# Design review: a nanobody against a death-on-curing family toxin

The target is a death-on-curing family toxin, or possibly one domain of it, from a type II toxin-antitoxin system in Rubrobacteraceae.

Target sequence: MPPLGKKPGLPEVLFFHTVSIEQYGGSEGVRDKESLLAAIERPWQASFGQEHFVSTFERAAALMETIIRRHPFVDGNKRTATASASYLLSTFGYEIEAEQQDLEDFAVSIAVGGMDTTENSHWFERHSRKS

Starting nanobody sequence: QVQLVESGGGLVQAGGSLRLSCAASGRTFSLNVMGWFRQAPGKEREFVAAIFLNDGSTYYADSVKGRFTISRDNAKNTVYLQMNSLKPEDTAVYYCAAMSSRVDLDGTRFFRFYWGQGTQVTVSS

Predicted starting complex, target first:
């Protein structure tokens, strides 16, 4: 697999936060650093030697969910989460292919809750294509 | 779509300087951000620097602040990374990246990432 930078780290997510604020407005800043670090690590967590999330789509969902739901930034949590998930997918050779409204509705649906990571990963499967 | 071509990599001694270039071609009018990522052997790809094409504002990873400068030539959709005070830790393949948040007239894509082929930078001690 050509690309090796598949795990978004803190510098990458902070960069996407800056992009979110620059492009769409709001206040820059981290409200809860521990929640942010936890969100970045969640897609890669394992218990008893078993990874919680294996597919790229599950990992993208886990990352997006956790940023949105834990709300680690002052503003731009949905947009930062979306950009971070899109980045993760791109390093695995996938592009999100969805109408902007559908993507925004998906991000809102995650914030409202009611669907688990597996259900949210199916959204990514339906709305991503290999680039 | 968009094609990105990097140049300027090479071998340099610690404390030295290099300047990388990235030329964008194709449907470049939709690009919002251009920048650089890097990947050292066995490590994850990491963000280095970016420039916003609308207003020229810049953003840097902490590890390169004060040593690297990103700039652009607006007329040619080319960005540059001036790398000064290079350290062995800067050894990596440097990838140009571009982002578009509104790419298609039909509206089917969002946050598209375009990647160059990479250029090797090796900093010897």
């Amino acid at each position: 697999m050509p690309p090796l930078g598949k795990k978004p780290g803190l510098p990458e997510v902070l960069f996407f936060h800056t992009v979110s604020i620059e492009q769409y407005g709001g206040s820059e800043g981290v409200r809860d650093k521990e929640s942010l670090l936890a969100a970045i690590e969640r897609p890669w967590q394992a218990s008893f030697g078993q990874e919680h999330f294996v597919s790229t789509f599950e990992r993208a969902a886990a990352l997006m969910e956790t940023i949105i739901r834990r709300h680690p930034f002052v503003d731009g949590n949905k947009r930062t989460a979306t950009a971070s998930a899109s980045y993760l997918l791109s390093t695995f050779g996938y592009e999100i292919e969805a109408e902007q409204q559908d993507l925004e509705d998906f991000a809102v649906s995650i914030a409202v809750g009611g669907m688990d990571t597996t259900e949210n990963s199916h959204w990514f499967e339906r709305h991503s294509r290999k680039s | 779509q968009v094609q990105l071509v990097e140049s300027g990599g090479g071998l340099v001694q610690a404390g030295g300087s290099l300047r990388l270039s990235c030329a964008a071609s194709g449907r470049t009018f939709s690009l919002n951000v251009m920048g650089w990522f890097r990947q050292a052997p066995g490590k994850e790809r990491e963000f280095v620097a970016a420039i916003f094409l609308n207003d020229g504002s810049t953003y840097y990873a902490d590890s390169v602040k004060g040593r690297f400068t990103i700039s652009r030539d607006n007329a040619k959709n080319t960005v540059y990374l001036q790398m000064n005070s290079l350290k062995p830790e800067d050894t990596a393949v440097y990838y140009c990246a571009a982002m578009s948040s509104r790419v298609d007239l039909d509206g089917t894509r969002f946050f598209r990432f375009y990647w160059g082929q990479g250029t090797q930078v090796t900093v010897s001690s």

Residues are numbered sequentially along each chain, not by an antibody scheme. Every structure and outcome here is predicted, and none rests on measured binding.

## The site

The site is mostly helical. Binder residues Val33, Phe47, Ala50 and Tyr59 gather around target Phe15, while framework residues Phe37 and Trp115 lie against target Tyr87. The binder's CDR3 loop reaches target Phe16, the helix bearing Thr82 and Ala83, and the stretch from Ala98 to Leu103.

Each round changes binder residues in the incumbent, the best design so far, and is judged against it.

## Around target Phe15 and Gln100

Round 1 pairs Ala50Leu in CDR2 with Ser101Asn in CDR3. Ala50 packs against target Phe15, and Ser101 only grazes target Tyr24. Taken together, the changes appear to strongly disfavor predicted binding, and the starting design stays. The variant has no reliable pose. Leucine may crowd Phe15, but the two changes cannot be separated.

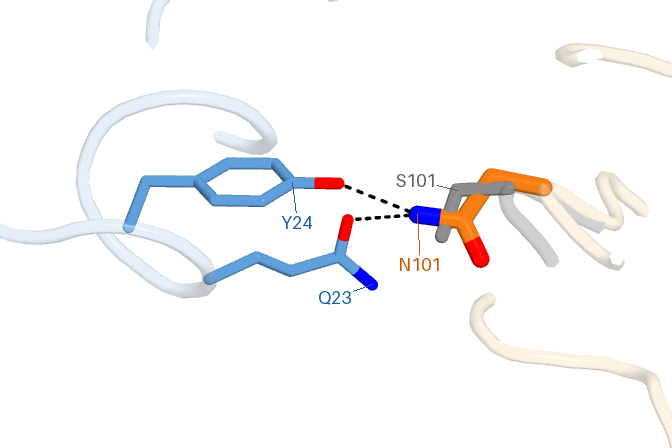
Ser101Asn near target Gln23 and Tyr24, with the old side chain gray, the new one orange and target residues blue. Only one of the repeated predictions is pictured each time, with dashes for its possible hydrogen bonds; only those that persist from model to model count as bonds in the text.

Round 2 tries Phe110Leu, at a CDR3 ring that rests on target Gln100 and Leu103. Introducing it sharply decreases predicted affinity. The complex can no longer be modelled with confidence. Leucine is still hydrophobic, so the position probably needs the breadth of an aromatic ring.

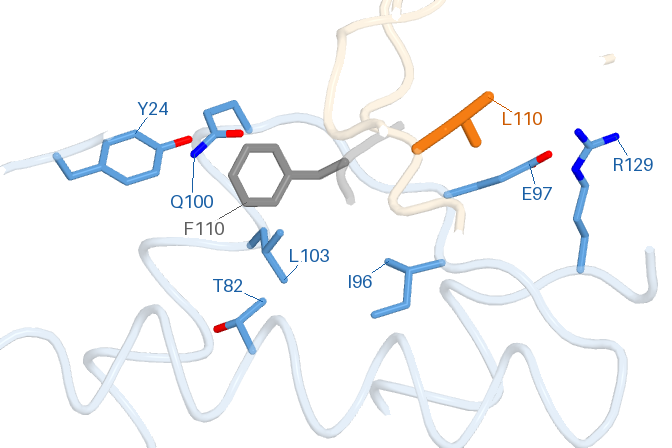
Phe110Leu among target residues including Ile96, Gln100 and Leu103.

Round 3 combines Asn32Thr and Thr108Arg. Asn32, in CDR1, brushes target Gln23, and Thr108 makes a backbone-to-backbone hydrogen bond with target Ala98. The pair leaves the nanobody a much weaker predicted binder. No dependable pose emerges to show why. A long, charged arginine might unsettle CDR3, though either change could be responsible.

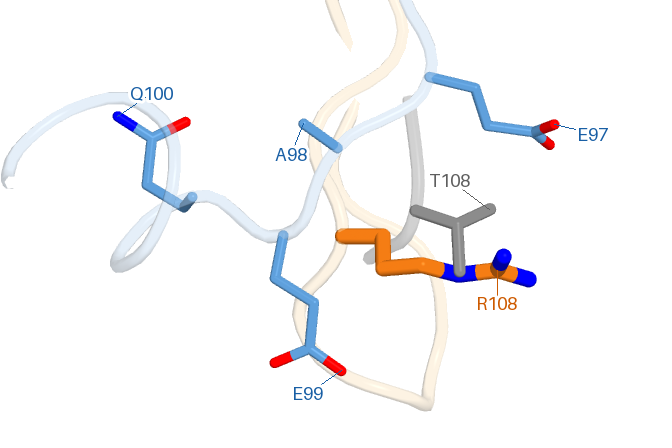
Thr108Arg beside target Glu97, Ala98, Glu99 and Gln100.

Round 4 makes Phe52Trp and Phe110Gly. Phe52, in CDR2, covers target Thr18, Val19 and Glu22, while Phe110 lies on target Gln100 and Leu103. The changes seem to hurt predicted binding badly. The binder's placement becomes uncertain. After round 2, losing the ring at 110 is a plausible cause, which leaves tryptophan at 52 unjudged.

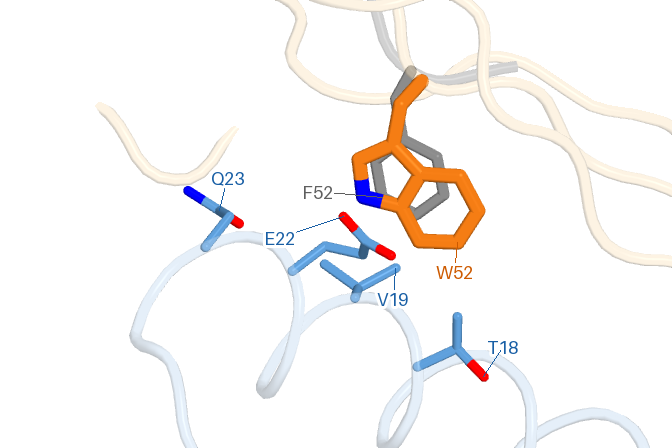
Phe52Trp beside target Thr18, Val19, Glu22 and Gln23.

Round 5 tests Val33Lys in CDR1, where valine touches target Phe15. Taken on its own, it appears to disfavor modelled binding heavily, and the starting design remains the incumbent. No trustworthy pose is found. The likely cost is burying a long, charged side chain against a nonpolar patch.

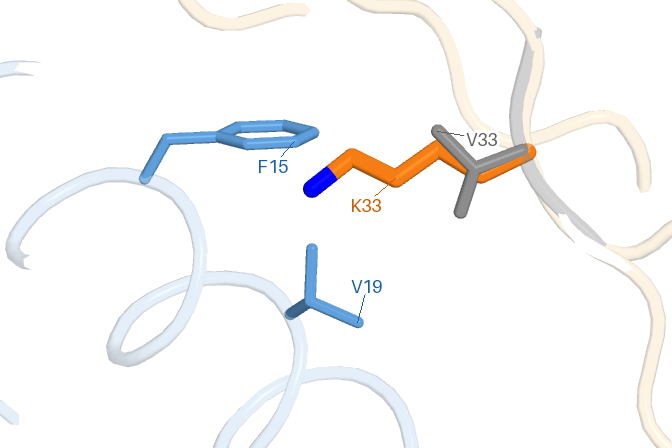
Val33Lys near target Phe15 and Val19.

## CDR3 and the neighboring CDR2 contacts

Round 6 makes Arg109Gly. This CDR3 arginine sits close to the like charge of target Arg129. Introducing the glycine increases predicted affinity, and the variant becomes the incumbent. Gly109 only skims target Thr82, Gln100 and Leu103. Relief of repulsion may contribute, but glycine also frees space and permits unusual backbone angles, which probably lets the loop settle.

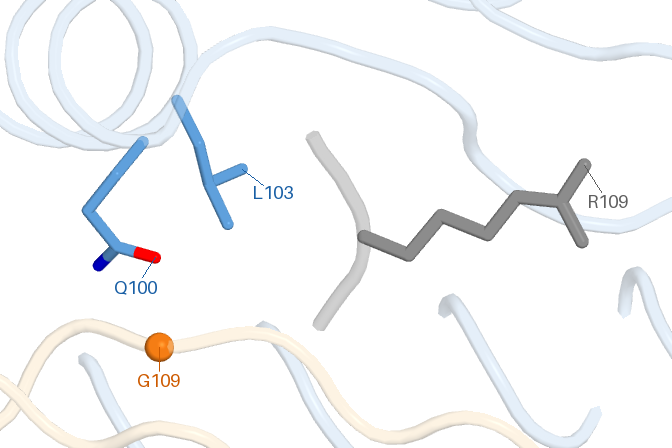
Arg109Gly near target Gln100 and Leu103.

Round 7 pairs Ser57Lys in CDR2 with Phe111Tyr in CDR3. Ser57 has slight contact with target Glu22, and Phe111 packs against target Thr82 and Ala83. The pair leaves the nanobody a weaker predicted binder and is dropped. Lys57 forms a salt bridge with Glu22, Tyr111 keeps the same partners, and binder Phe52 gains target Gln23. These contacts do not explain the loss. An exposed salt bridge often earns little, and the tyrosine hydroxyl may be awkward to bury.

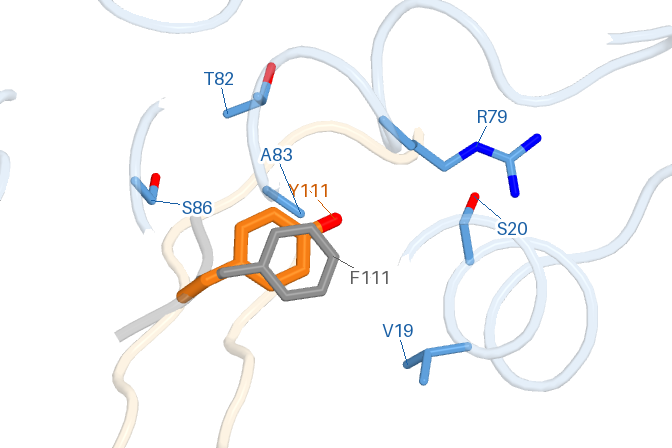
Phe111Tyr among target residues including Val19, Arg79, Thr82 and Ala83.

Round 8 makes Tyr59Phe and Phe110Trp. Tyr59, in CDR2, lies on target Phe15 and Thr18, and Phe110 now meets target Ile96, Gln100 and Leu103. The changes seem to do next to nothing for predicted binding, so the incumbent stands. Phe59 retains only Phe15 and Trp110 only Leu103, while binder Met99 picks up target Phe16. Both rings may be adequate substitutes, although opposing effects could be cancelling.

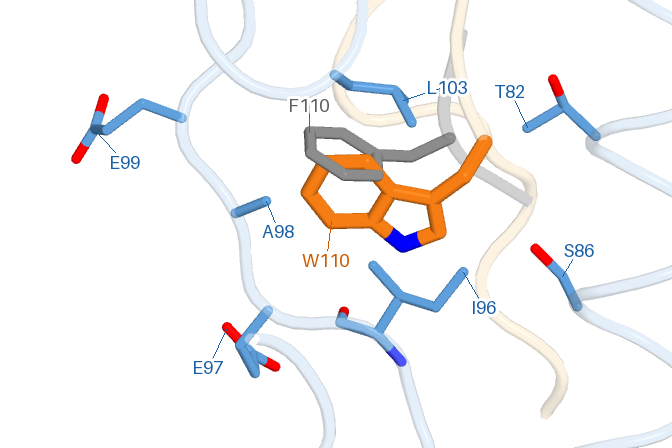
Phe110Trp among target residues including Thr82, Ile96 and Leu103.

Round 9 tries Gly109Ser, where glycine lightly touches target Thr82, Gln100 and Leu103. Taken on its own, it appears to strongly disfavor predicted binding and is discarded. Ser109 merely grazes Leu103. Serine is small and uncharged, so removing arginine's charge is unlikely to be the whole story of round 6. The loop probably needs glycine's compactness or flexibility.

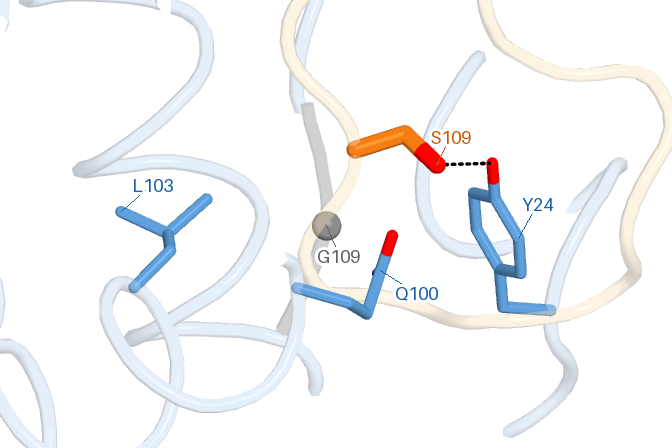
Gly109Ser near target Tyr24, Gln100 and Leu103.

Round 10 combines Leu105Ile and Gly109Glu. Leu105 has no persistent target contact, and Gly109 sits lightly against target Thr82, Gln100 and Leu103. Introducing the pair greatly decreases expected affinity, so Gly109 stays. Ile105 still finds no steady partner, and Glu109 only brushes target Tyr24, Ala98, Gln100 and Leu103. Binder Arg45 and Phe52 gain target Lys6 and Thr18, respectively. The result fits a preference for glycine, though Ile105 may share the cost.

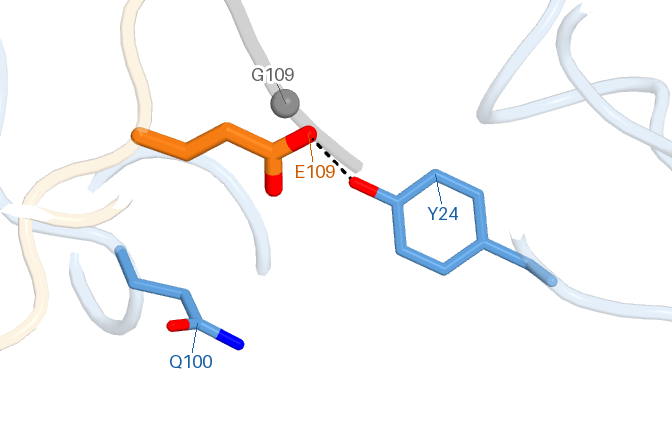
Gly109Glu near target Tyr24 and Gln100.

Round 11 tests Thr108Lys. In the incumbent, Thr108 packs against target Glu104. The change leaves the nanobody a weaker predicted binder and is not kept. Lys108 makes only glancing contact with target Glu99, while binder Phe52 gains target Thr18. Despite the acidic neighbors, compact packing seems more useful here than a long cation, consistent with round 3.

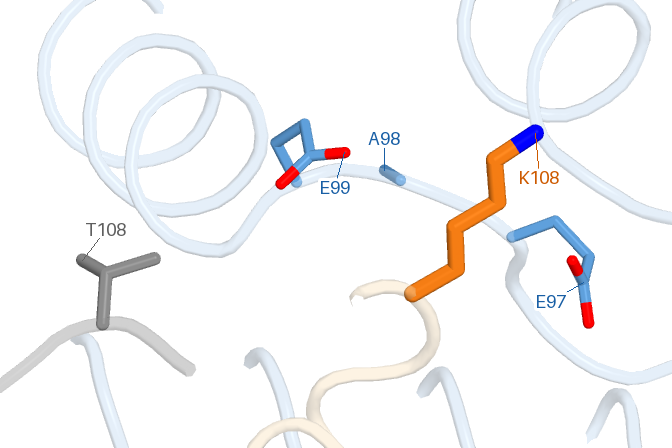
Thr108Lys beside target Glu97, Ala98 and Glu99.

## The target helices bearing Val19 and Thr82

Round 12 makes Tyr59Trp, at the ring covering target Phe15 and Thr18. The change seems to hurt predicted binding severely and is set aside. Trp59 keeps both partners and binder Arg45 gains target Pro3, so the contacts offer no explanation. Since phenylalanine seems tolerated in round 8, the larger indole may simply fit poorly.

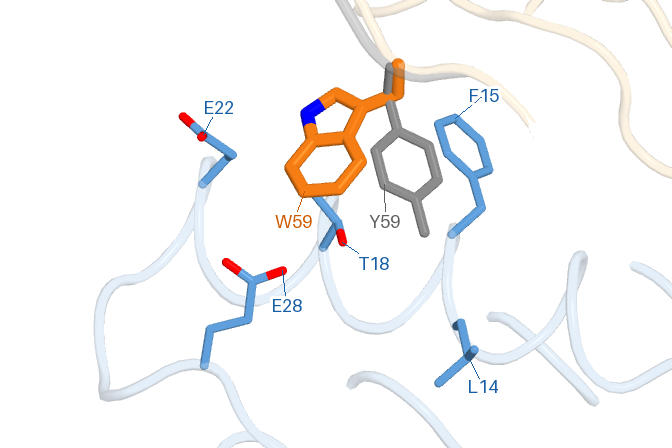
Tyr59Trp among target residues including Phe15, Thr18 and Glu22.

Round 13 tries Phe111Ile, replacing the ring against target Thr82 and Ala83. Taken on its own, it appears to disfavor computed binding by a wide margin, and the incumbent holds. Ile111 retains only Ala83. Binder Tyr59 leaves target Phe15 and hydrogen-bonds to target Glu22, binder Phe110 loses target Gln100, and binder Met99 gains target Phe16. A shorter, branched side chain probably underfills this space and lets the interface shift.

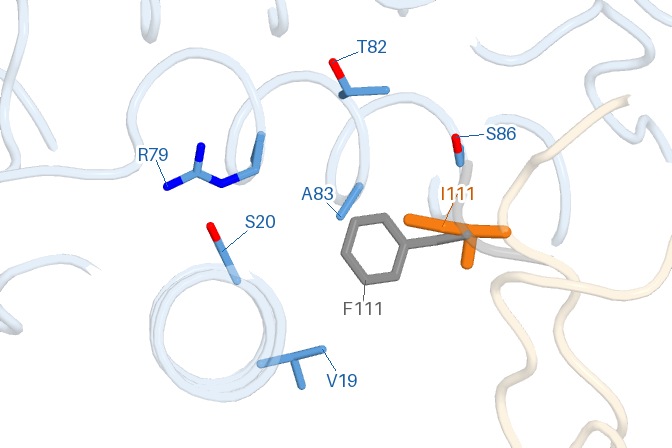
Phe111Ile among target residues including Val19, Thr82 and Ala83.

Round 14 tests Ser101Leu, where serine now just reaches target Gln23. Introducing leucine increases predicted affinity, and this variant takes over as the incumbent, keeping Gly109. Leu101 packs against target Val19, Gln23 and Tyr24, and binder Met99 gains target Phe16. Leucine likely buries nonpolar surface that serine leaves uncovered and that the polar asparagine of round 1 would suit less well.

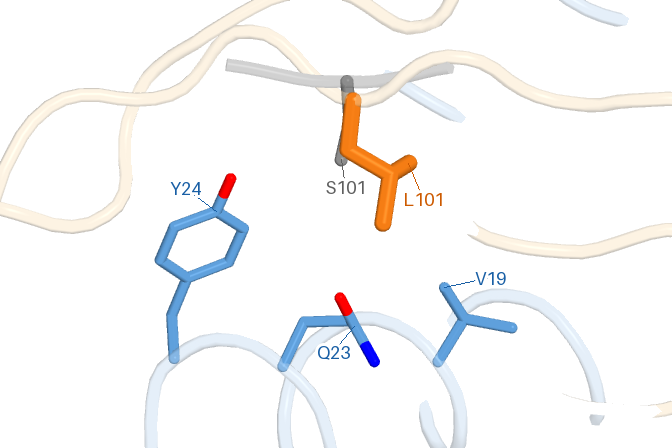
Ser101Leu beside target Val19, Gln23 and Tyr24.

Round 15 pairs Gly107Asp with Phe111Trp. The Gly107 backbone hydrogen-bonds to target Arg79, and Phe111 now rests on target Val19 and Ala83. The pair leaves the nanobody a stronger predicted binder, and both changes are carried forward. Asp107 packs against Arg79 and forms a salt bridge with it. Trp111 contacts target Phe16, Val19, Ser20, Thr82 and Ala83, with hydrogen bonds to Thr82 and the Arg79 backbone.

Elsewhere, binder Asn32, Val33 and Glu44 gain target Gln23, Val19 and Leu4, respectively, while binder Met99 loses target Phe16 and binder Leu101 loses target Gln23. Charge pairing and a better-filled space between the helices are both plausible causes, and neither is tested alone.

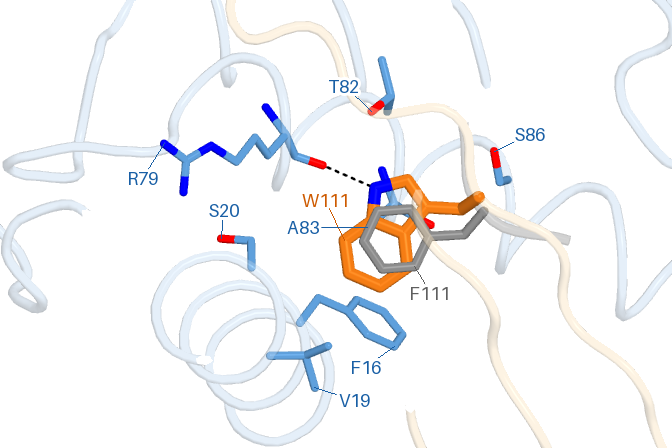
Phe111Trp among target residues including Phe16, Val19, Arg79 and Thr82.

Round 16 makes Phe110Tyr and Trp111Tyr. Phe110 lies on target Ala98, Gln100 and Leu103, and Trp111 holds the packing and hydrogen bonds just described. The changes seem to hurt predicted binding, so the incumbent stays. Tyr110 contacts target Thr82, Ile96 and Leu103, while Tyr111 keeps only target Val19. Binder Asn32 and Leu101 lose contacts, although binder Phe52, Met99 and Val103 gain some. Losing the indole's fit is a likely cause, but Tyr110 may contribute.

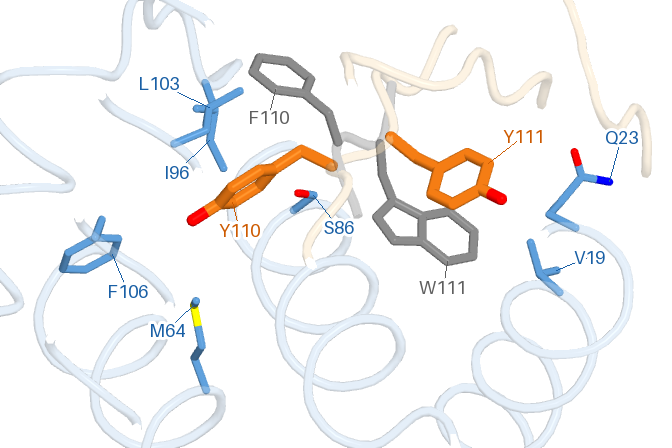
Trp111Tyr and Phe110Tyr among target residues including Val19, Ser86, Ile96 and Leu103.

## The whole interface

The best design comes from round 15 and carries Ser101Leu, Gly107Asp, Arg109Gly and Phe111Trp, all in CDR3. It is predicted to bind far better than the starting design, and its interface is modelled with confidence.

Final sequence: QVQLVESGGGLVQAGGSLRLSCAASGRTFSLNVMGWFRQAPGKEREFVAAIFLNDGSTYYADSVKGRFTISRDNAKNTVYLQMNSLKPEDTAVYYCAAMSLRVDLDDTGFWRFYWGQGTQVTVSS

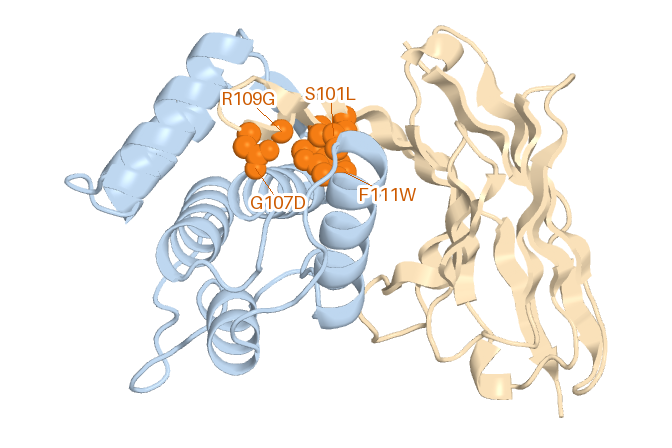
The final complex, with the target pale blue, the binder pale orange and side chains that differ from the start as orange spheres.

The predictions favor a CDR3 with a large aromatic at binder 110, against target Gln100 and Leu103, and another at 111, between the helices bearing target Val19 and Thr82. Phenylalanine serves at 110. The best design has tryptophan at 111 together with Asp107, which pairs with target Arg79. Glycine is preferred at binder 109, where its backbone ends up hydrogen-bonded to target Thr82. Compact threonine suits binder 108, and leucine suits binder 101, against target Ser20 and Tyr24.

Around target Phe15 and Val19, the models favor keeping binder Val33 nonpolar and a single aromatic ring at binder 59. Binder Phe37, Phe47, Phe113 and Trp115 complete the packing around target Phe15 and Tyr87, though no round varies them.

The predictions argue against smaller aliphatic replacements at binder 110 or 111, any of the side chains tried at 109, lysine at 33 or 108, and tryptophan at 59. Tyrosine at 111 is also doubtful, though it appears only in paired changes.